An arginine on one of the target's helices was the most distinctive residue of this site: the starting nanobody laid hydrophobic side chains against it and met its charge with an aspartate. The target was a DUF7674 domain-containing protein from Deminuibacter soli, possibly just one domain of it.

Target sequence: MNQYEVPALLADELPAIGAELKMVKSFGNVLGSVRIFTEYTNKMVAIHQLEMVKHCMCLAEQLYVKGNNLTRNAIENVFVYAISSMRCCCSKGEWQHIQSQMPVTLHSLYVQQVLKSGL

Starting nanobody (VHH): QVQLVESGGGLVQSGDSLRLSCTASGRISSIFIMGWYRQAPGKRRELVADIIKDVNKDYADSVKGRFTISRDNTKDTVYLQMNSLKPEDTAVYYCNAVALPFFKDYWGKGTQVTVSS

In silico complex, binder last:
């Protein structure tokens, strides 16, 4: 999956952000597209739309696994990093549920970021 | 709250260089992204460059190779080094910061950059 396919996939799977994605979709603006996707995912966490959060995490896993280095870097440093910041905004039980819904690769990235922070 | 203070704009000739700087204050530990946008008359505001944390940099295609974004290791100041300036770079340049967890945007007041031929 190349950098031009990322905004197309996100717009197809998440129609609610499709218009915003079209505005940043030019010449491989993967980082901008992932930022919009991540902000949407954090909004879904904040309003407790946990089925949508699960869907977004599956999309992020797909982007990481099938993407190029630019896309993998964006998922690790934008998506995983920013969604982990929602930990402080969730109950302990809700955060445990969200963690249990993380696909294997995303969970591994999350754990590595936790270890780097010296927890 | 985050406050952004910009400096470094001005009038220059084609081929010249300028360095913009922007200093953040307030709750700076929550800042995730810092960057520069620009808006020319009659055009939409567009991303020029941003930096996520202090590692991942992104540039508009029109400035790639000419502009360099950098961030102080304390994460409170961002710079835009603008080399080989062209008349089409003429715009108001805005500093932007994005804070987690809610991706709240903060904007500077903007600084005018004018490039004459």

All structures and binding outcomes here were computational estimates, and none was measured. Numbering runs sequentially along each chain, without an antibody scheme. Every swap was made in the nanobody, on the best design so far, called the working design.

## Candidate 1: position 55

Val55Gly removed a CDR2 side chain that had no lasting contact with the target. Predicted binding was reduced, and the complex could not be modelled reliably. No lost contact explained this, though glycine may have loosened the loop in this setting.

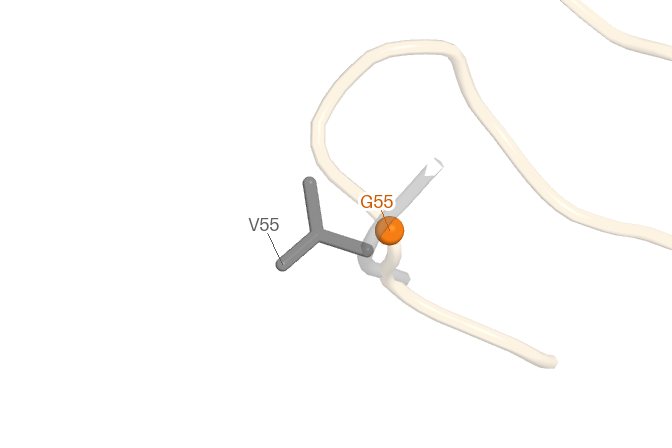
Val55Gly on the earlier pose, with the old side chain gray and the new orange; target residues, blue in other close-ups, are too distant to draw. Here and below, any dashes link polar atoms that lie close in one sampled model; a bond that most other predictions lack is treated as absent in the text.

## Candidate 2: positions 28 and 102

Ile28Thr changed a CDR1 residue without a regular partner, while Phe102Ile replaced a CDR3 ring resting on target Met86 and Cys89. The candidate ranked lower and had no dependable pose. Isoleucine may have covered those sulfur-containing side chains less well, but the swaps were not separated.

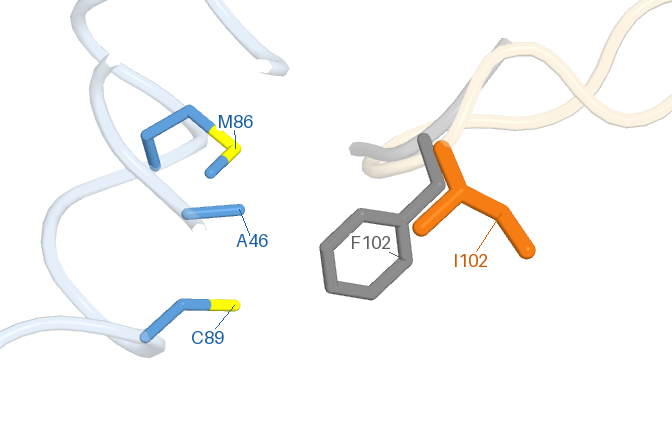
Phe102Ile beside target Ala46, Met86 and Cys89.

## Candidate 3: positions 52 and 102

Ile52Tyr enlarged the CDR2 residue lying against target Leu31, and Phe102Leu took the ring away from target Met86 and Cys89. Predicted affinity fell, with the placement uncertain. Crowding by tyrosine or loss of the CDR3 ring could have been responsible.

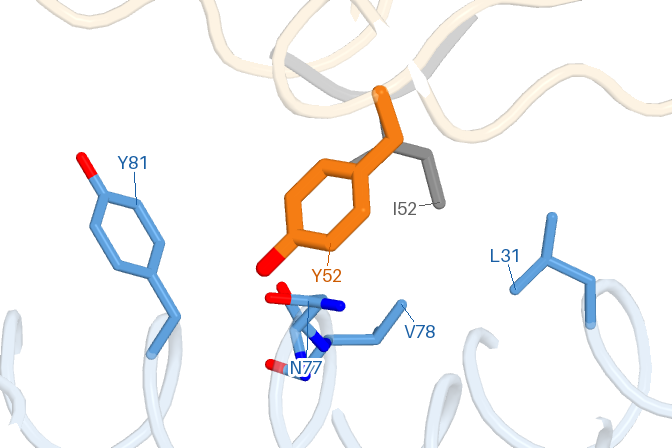
Ile52Tyr on the earlier pose, with target Leu31, Asn77, Val78 and Tyr81.

## Candidate 4: position 56

Asn56Ser shortened a CDR2 side chain that leaned on target Asn77. Predicted binding was essentially unchanged, and the swap was not kept. Serine only grazed target Leu31, while binder Phe102 picked up target Ala46. The asparagine apparently contributed little here.

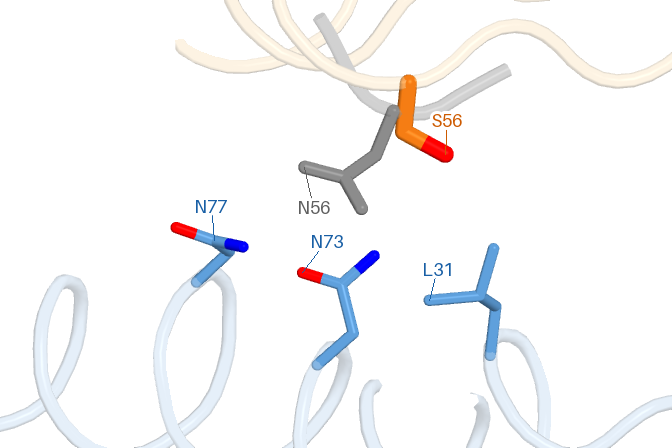
Asn56Ser near target Leu31, Asn73 and Asn77.

## Candidate 5: positions 53, 96 and 102

Lys53Leu replaced a CDR2 lysine lying against target Tyr81. In CDR3, Asn96Gln altered a residue with no persistent contact, and Phe102Ile again changed the partner of target Met86 and Cys89. Computed binding went down, leaving the start as the working design. No convincing pose emerged, and although Phe102Ile was shared with candidate 2, any of the swaps could have mattered.

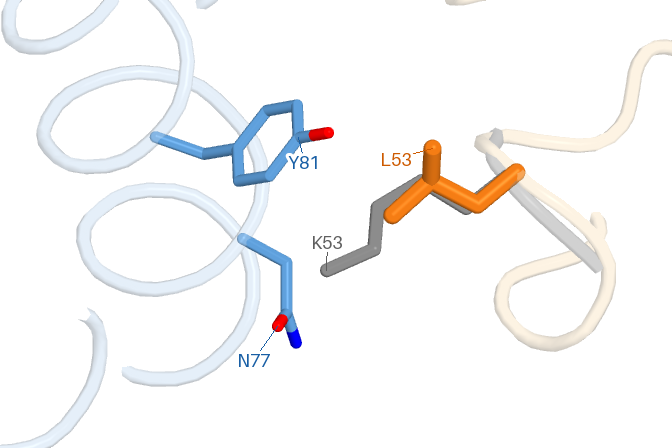
Lys53Leu on the earlier pose, beside target Asn77 and Tyr81.

## Candidate 6: positions 57, 99 and 100

Lys57Ala in CDR2 and Ala99Asp in CDR3 changed residues without stable contacts, while Leu100Ile reshaped one touching target Tyr81, Ala82 and Ser85. Predicted affinity rose sharply, and this became the working design.

The nanobody shifted on the target. Ile100 sat against target Tyr81, Ala57 brushed target Leu70, and Asp99 found no regular partner. Binder Ser30 gained a hydrogen bond to Tyr81 and Ile31 settled against it, while Phe32 and Lys53 left that ring and Phe32 also left target Val78. Framework Leu47 reached target Asn29. Isoleucine's branching close to the backbone, or the more negative net charge, may have favored the new seating, but no swap could be credited alone.

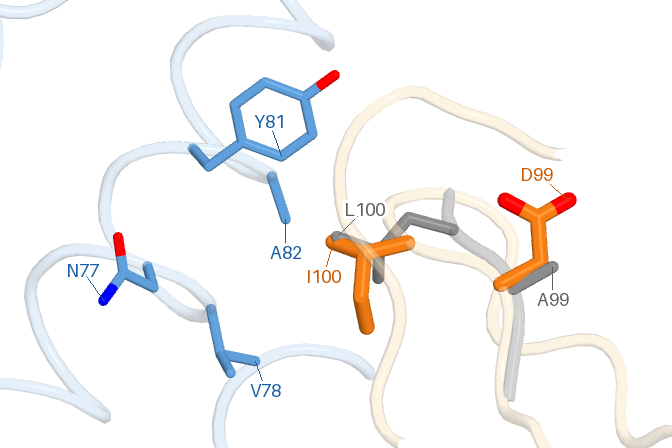
Leu100Ile and Ala99Asp with target Asn77, Val78, Tyr81 and Ala82, the old binder laid onto the new pose.

## Candidate 7: positions 50 and 103

Asp50Phe removed a CDR2 aspartate that hydrogen-bonded to target Asn29 and touched Leu31. Phe103Ile replaced a CDR3 residue nestled against target Arg35, Thr38, Glu39, Val78 and Ala82, with a backbone hydrogen bond to Arg35. The candidate ranked far lower and could not be placed with confidence. Losing either the polar partner or the broad aromatic face could plausibly have done this.

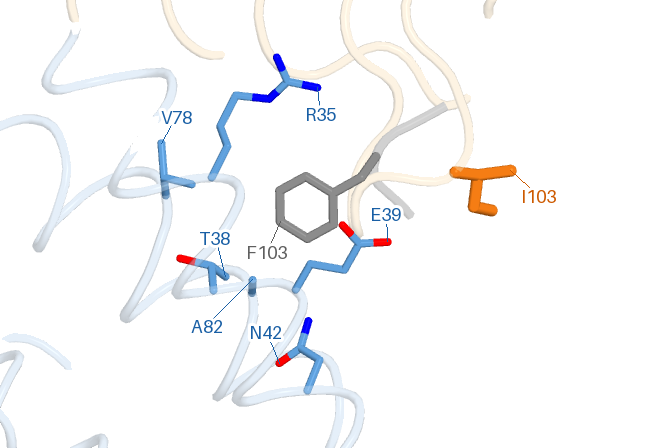
Phe103Ile among target Arg35, Thr38, Glu39, Asn42, Val78 and Ala82.

## Candidate 8: positions 100 and 103

Ile100Phe put a ring where isoleucine met target Tyr81, and Phe103Met removed the ring beside target Arg35, Thr38 and Glu39. Computed binding dropped steeply, leaving no trustworthy pose. Phenylalanine may have been too bulky at 100, or flexible methionine a poor substitute for a flat ring at 103.

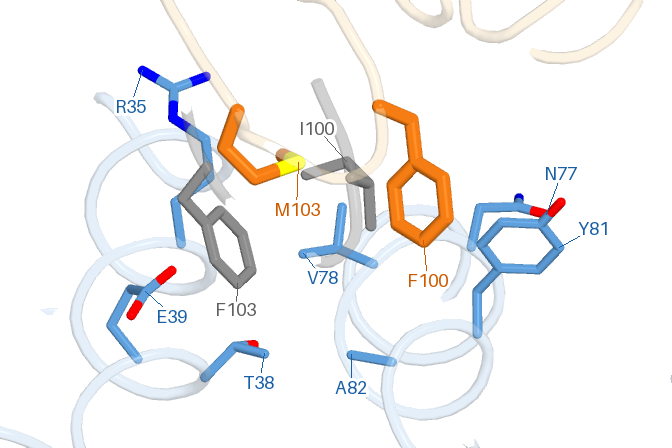
Phe103Met and Ile100Phe with target residues including Arg35, Thr38, Glu39 and Tyr81.

## Candidate 9: positions 33, 53 and 100

Ile33Val trimmed a CDR1 residue that skimmed target Leu31 and Val78. Lys53Arg changed a hydrogen-bonding partner of target Asn77, and Ile100Leu restored leucine beside target Tyr81. Predicted binding was greatly reduced, though every swap was conservative. With no reliable complex to inspect, the cause remained open.

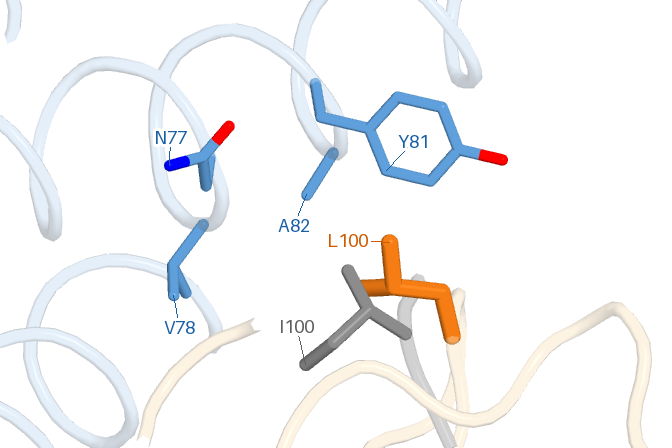
Ile100Leu on the earlier pose, with target Asn77, Val78, Tyr81 and Ala82.

## Candidate 10: positions 52 and 56

Ile52Leu moved the branch point of a side chain touching target Leu31 and Asn77, and Asn56Ser shortened one that by now only brushed target Leu70. The pair ranked higher and was carried forward.

Leu52 kept those contacts and added target Asn73 and Ala74. Ser56 settled against target Leu70 and hydrogen-bonded to Asn73. Binder Val55 lost Asn73, and Asp58 lost its hydrogen bond to the target's Leu31 backbone. CDR2 seemed to fit the helix better. Serine alone had been neutral, but that was before the pose shifted, so either swap could have helped.

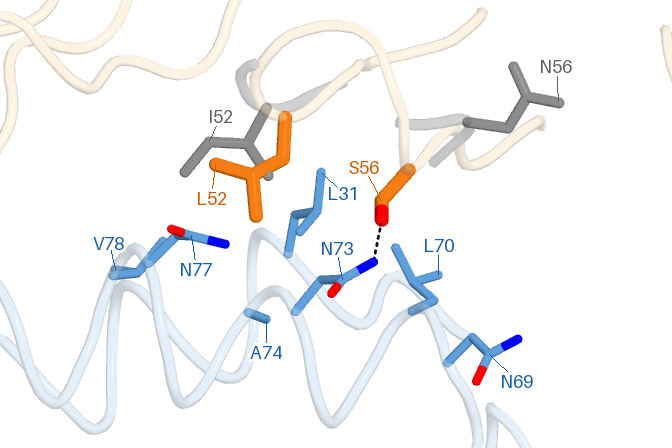
Ile52Leu and Asn56Ser against target Leu31, Leu70, Asn73, Ala74 and Asn77.

## Candidate 11: positions 32 and 102

Phe32Ile in CDR1 and Phe102Leu in CDR3 replaced rings that no longer had consistent target contacts. Computed binding went up, and both swaps joined the working design. Ile32 reached target Tyr81, Leu102 stayed unengaged, and binder Phe103 traded target Ala82 for Asn42. The new hydrophobic contact with the tyrosine was a plausible source of the gain, though it was not tested alone.

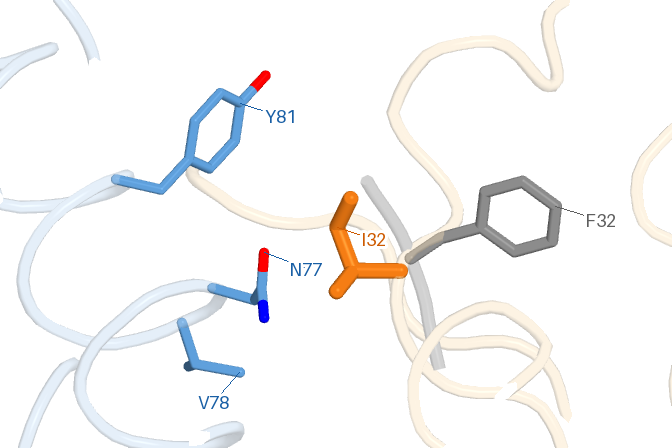
Phe32Ile beside target Asn77, Val78 and Tyr81.

## Candidate 12: positions 51 and 103

Ile51Val shortened a CDR2 residue in marginal contact with target Leu31. Phe103Tyr added a hydroxyl to the ring among target Arg35, Thr38, Glu39 and Asn42. Predicted affinity fell a long way, and the binding mode became uncertain. The hydroxyl may have lacked room or a partner, although valine could also have disturbed the support for CDR2.

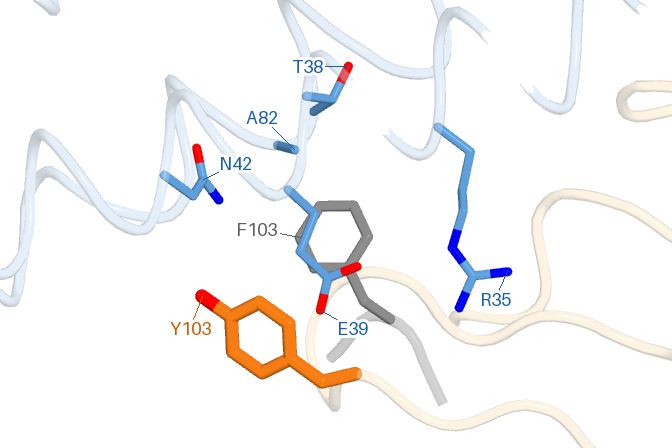
Phe103Tyr on the earlier pose, with target Arg35, Thr38, Glu39, Asn42 and Ala82.

## Candidate 13: positions 50, 58 and 103

Asp50Lys reversed the charge next to target Asn29 and Leu31. Asp58Asn neutralized a CDR2 residue that hydrogen-bonded to the target's Val30 backbone and touched Leu70, and Phe103Tyr again altered the ring by target Arg35. This candidate ranked much lower, without a credible pose. Lysine cannot accept hydrogen bonds through its side chain as aspartate does, but the other swaps were also suspects.

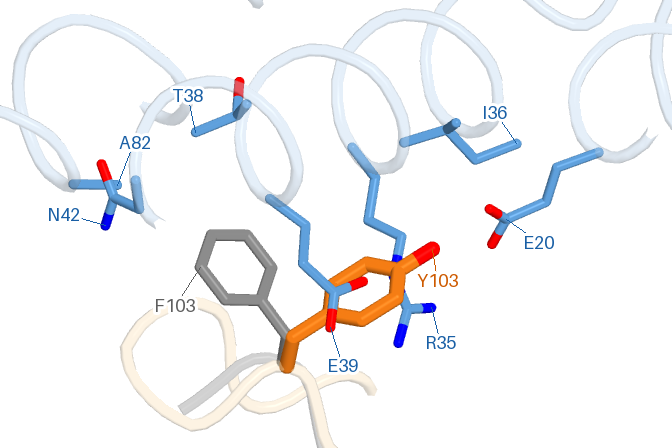
Phe103Tyr on the earlier pose, with target residues including Glu20, Arg35, Thr38, Glu39 and Asn42.

## Candidate 14: positions 51 and 103

Ile51Glu put a charge where isoleucine grazed target Leu31, and Phe103Ile removed the ring lying along the target's Arg35 helix. Predicted binding was severely reduced, and no placement was convincing. Position 51 usually faces into a nanobody's fold, so glutamate may have been costly quite apart from the missing ring.

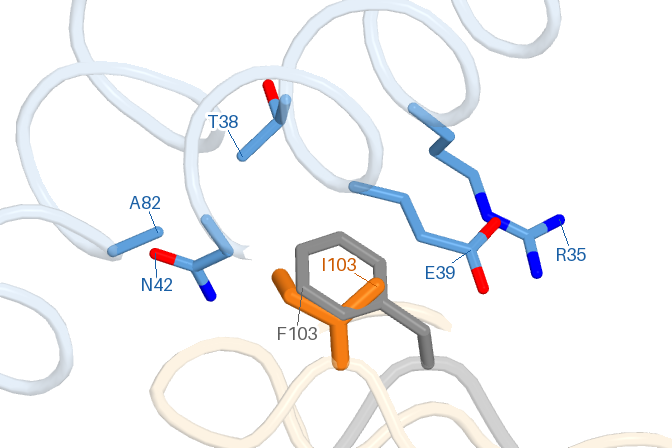
Phe103Ile with target Arg35, Thr38, Glu39, Asn42 and Ala82.

## Candidate 15: positions 30 and 100

Ser30Glu changed a CDR1 residue by then lacking a stable partner, and Ile100Leu again altered the contact with target Tyr81. Computed binding went far down. Glu30 only skimmed Tyr81, while Leu100 touched both it and target Val78. Binder Pro101, however, lost target Ala82, and Phe103 lost target Asn42. Leucine may have displaced its CDR3 neighbors in this pose, though the added charge could not be excluded.

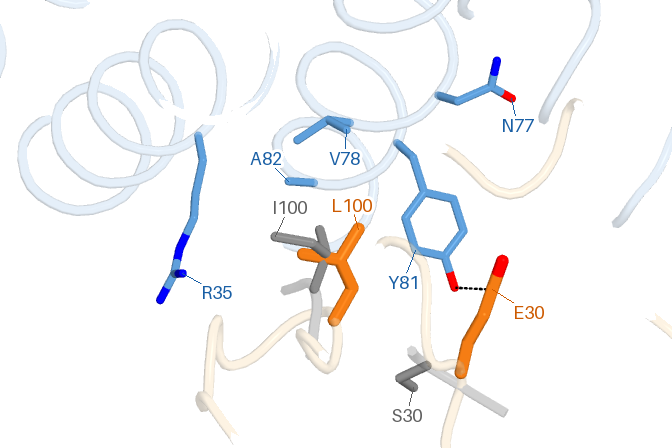
Ile100Leu and Ser30Glu near target Arg35, Asn77, Val78, Tyr81 and Ala82.

## Candidate 16: position 33

Ile33Tyr, on its own, enlarged the CDR1 residue resting against target Leu31. Predicted affinity fell steeply, and the complex could not be modelled with any certainty. The likeliest reading was that a long, polar-tipped ring did not fit a space suited to a compact aliphatic side chain.

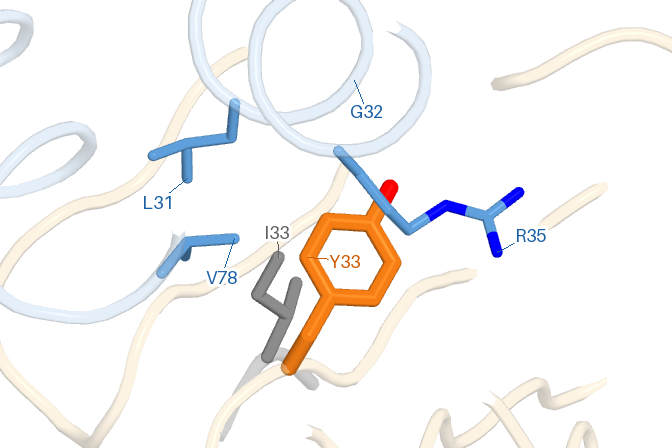
Ile33Tyr with target Leu31, Gly32, Arg35 and Val78.

## Candidate 17: positions 52 and 57

Leu52Ile reverted the residue spanning target Leu31, Asn73, Ala74 and Asn77, while Ala57Thr enlarged one lightly touching target Leu70. The pair ranked far lower. Ile52 no longer reached Asn73, and Thr57 still only brushed Leu70. Binder Ile33 moved from target Leu31 to Val78, Ser56 gained packing against Asn73, and Asp50 lost its hydrogen bond to target Asn29. Together with candidate 10, this suggested that leucine's shape suited position 52, although threonine may have contributed.

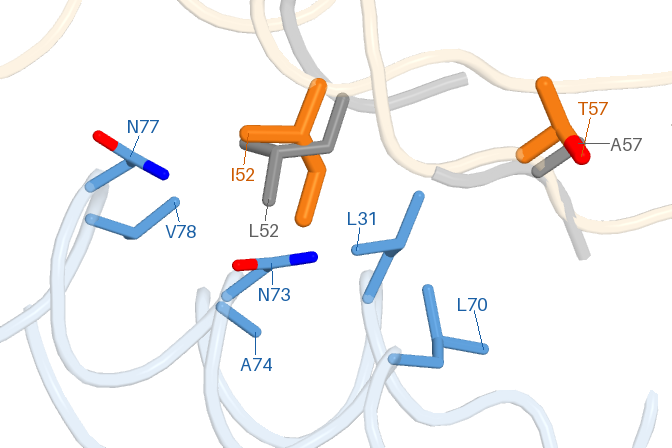
Leu52Ile and Ala57Thr with target Leu31, Leu70, Asn73, Ala74 and Asn77.

## Candidate 18: positions 50, 52 and 53

Asp50Leu removed the hydrogen-bonding partner of target Asn29, Leu52His put a polar ring between target Leu31 and the Asn73 helix, and Lys53Gln changed a residue lying against target Asn77. Predicted binding was heavily reduced, with no dependable pose. Exchanging polar and hydrophobic character at 50 and 52 may have mismatched both with their surroundings.

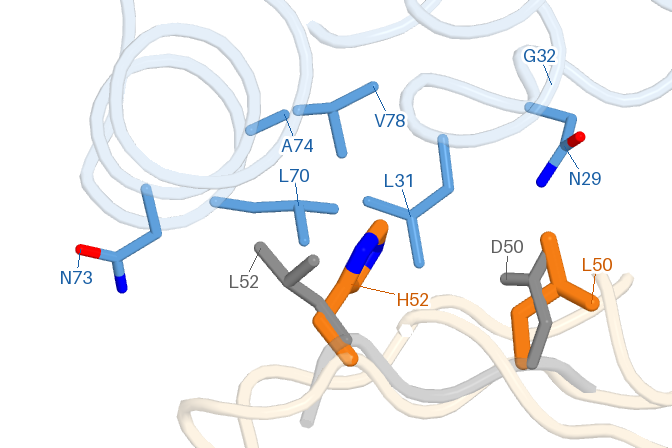
Leu52His and Asp50Leu on the earlier pose, with target residues including Asn29, Leu31, Asn73 and Ala74.

## Candidate 19: position 55

Val55Gly was tried again, now on the working design from candidate 11, where valine likewise had no lasting target contact. Predicted affinity rose, and the swap was kept. Glycine made no stable contact itself, but neighboring Asp54 moved against target Asn73 and hydrogen-bonded to it. Binder Ile33 gained target Val78, while Leu52 and Lys53 left target Asn77. Glycine's backbone freedom probably let the remodelled loop settle, whereas in the starting design it may merely have added disorder.

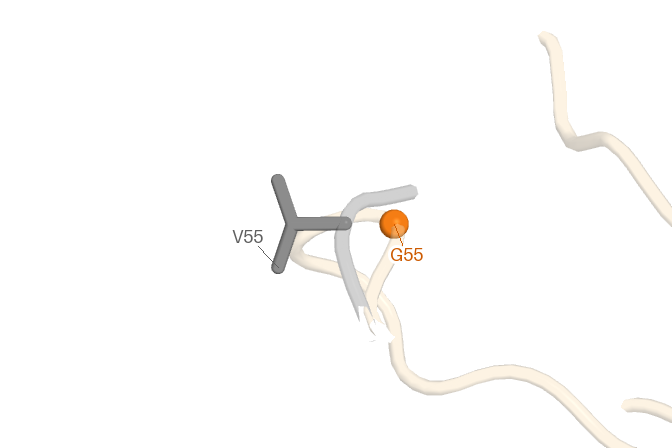
Val55Gly, with no target residue near enough to draw.

## The final design and what the predictions favored

Candidate 19 was the best overall and ranked far higher than the start, with a confidently predicted interface. It carried Phe32Ile, Ile52Leu, Val55Gly, Asn56Ser, Lys57Ala, Ala99Asp, Leu100Ile and Phe102Leu.

Final sequence: QVQLVESGGGLVQSGDSLRLSCTASGRISSIIIMGWYRQAPGKRRELVADILKDGSADYADSVKGRFTISRDNTKDTVYLQMNSLKPEDTAVYYCNAVDIPLFKDYWGKGTQVTVSS

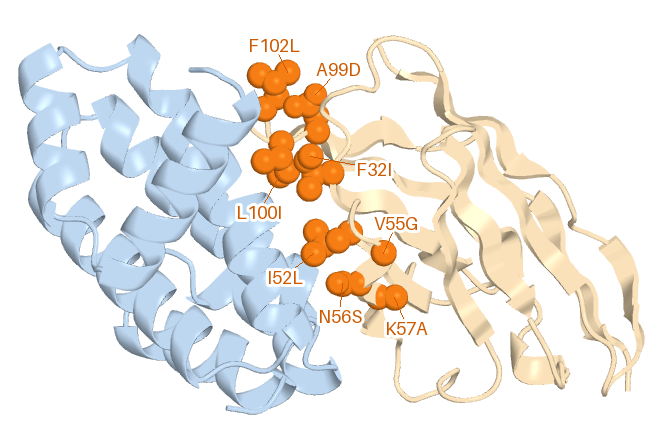
The final complex, with the target pale blue, the binder pale orange and side chains that differ from the start as orange spheres.

Around target Arg35, the predictions favored Val98 for packing, Asp105 for a salt bridge, and Phe103, which made a backbone hydrogen bond to the arginine and lay against target Thr38, Glu39 and Asn42. Across the target's Val78, Tyr81, Ala82 and Ser85, they favored compact hydrophobic residues: Ile32, Ile33, Ile100 and Pro101.

In CDR2, the favored pattern was a leucine at 52, covering target Leu31, Asn73 and Ala74, surrounded by short polar side chains. Binder Asp50 hydrogen-bonded to target Asn29, Asp54 to Asn73 and Asn77, Ser56 to Asn73, and Asp58 to the Val30 backbone. The framework added Leu47 against target Asn29 and a hydrogen bond from Asp61 to target Tyr4. Glycine at 55 helped only after the pose and its neighbors had changed.

The predictions argued most directly against tyrosine at 33. They also disfavored every candidate that replaced Phe103 or Asp50, or gave up Ile100 or Leu52 once acquired, although those swaps always came with others and their individual costs remained inferences.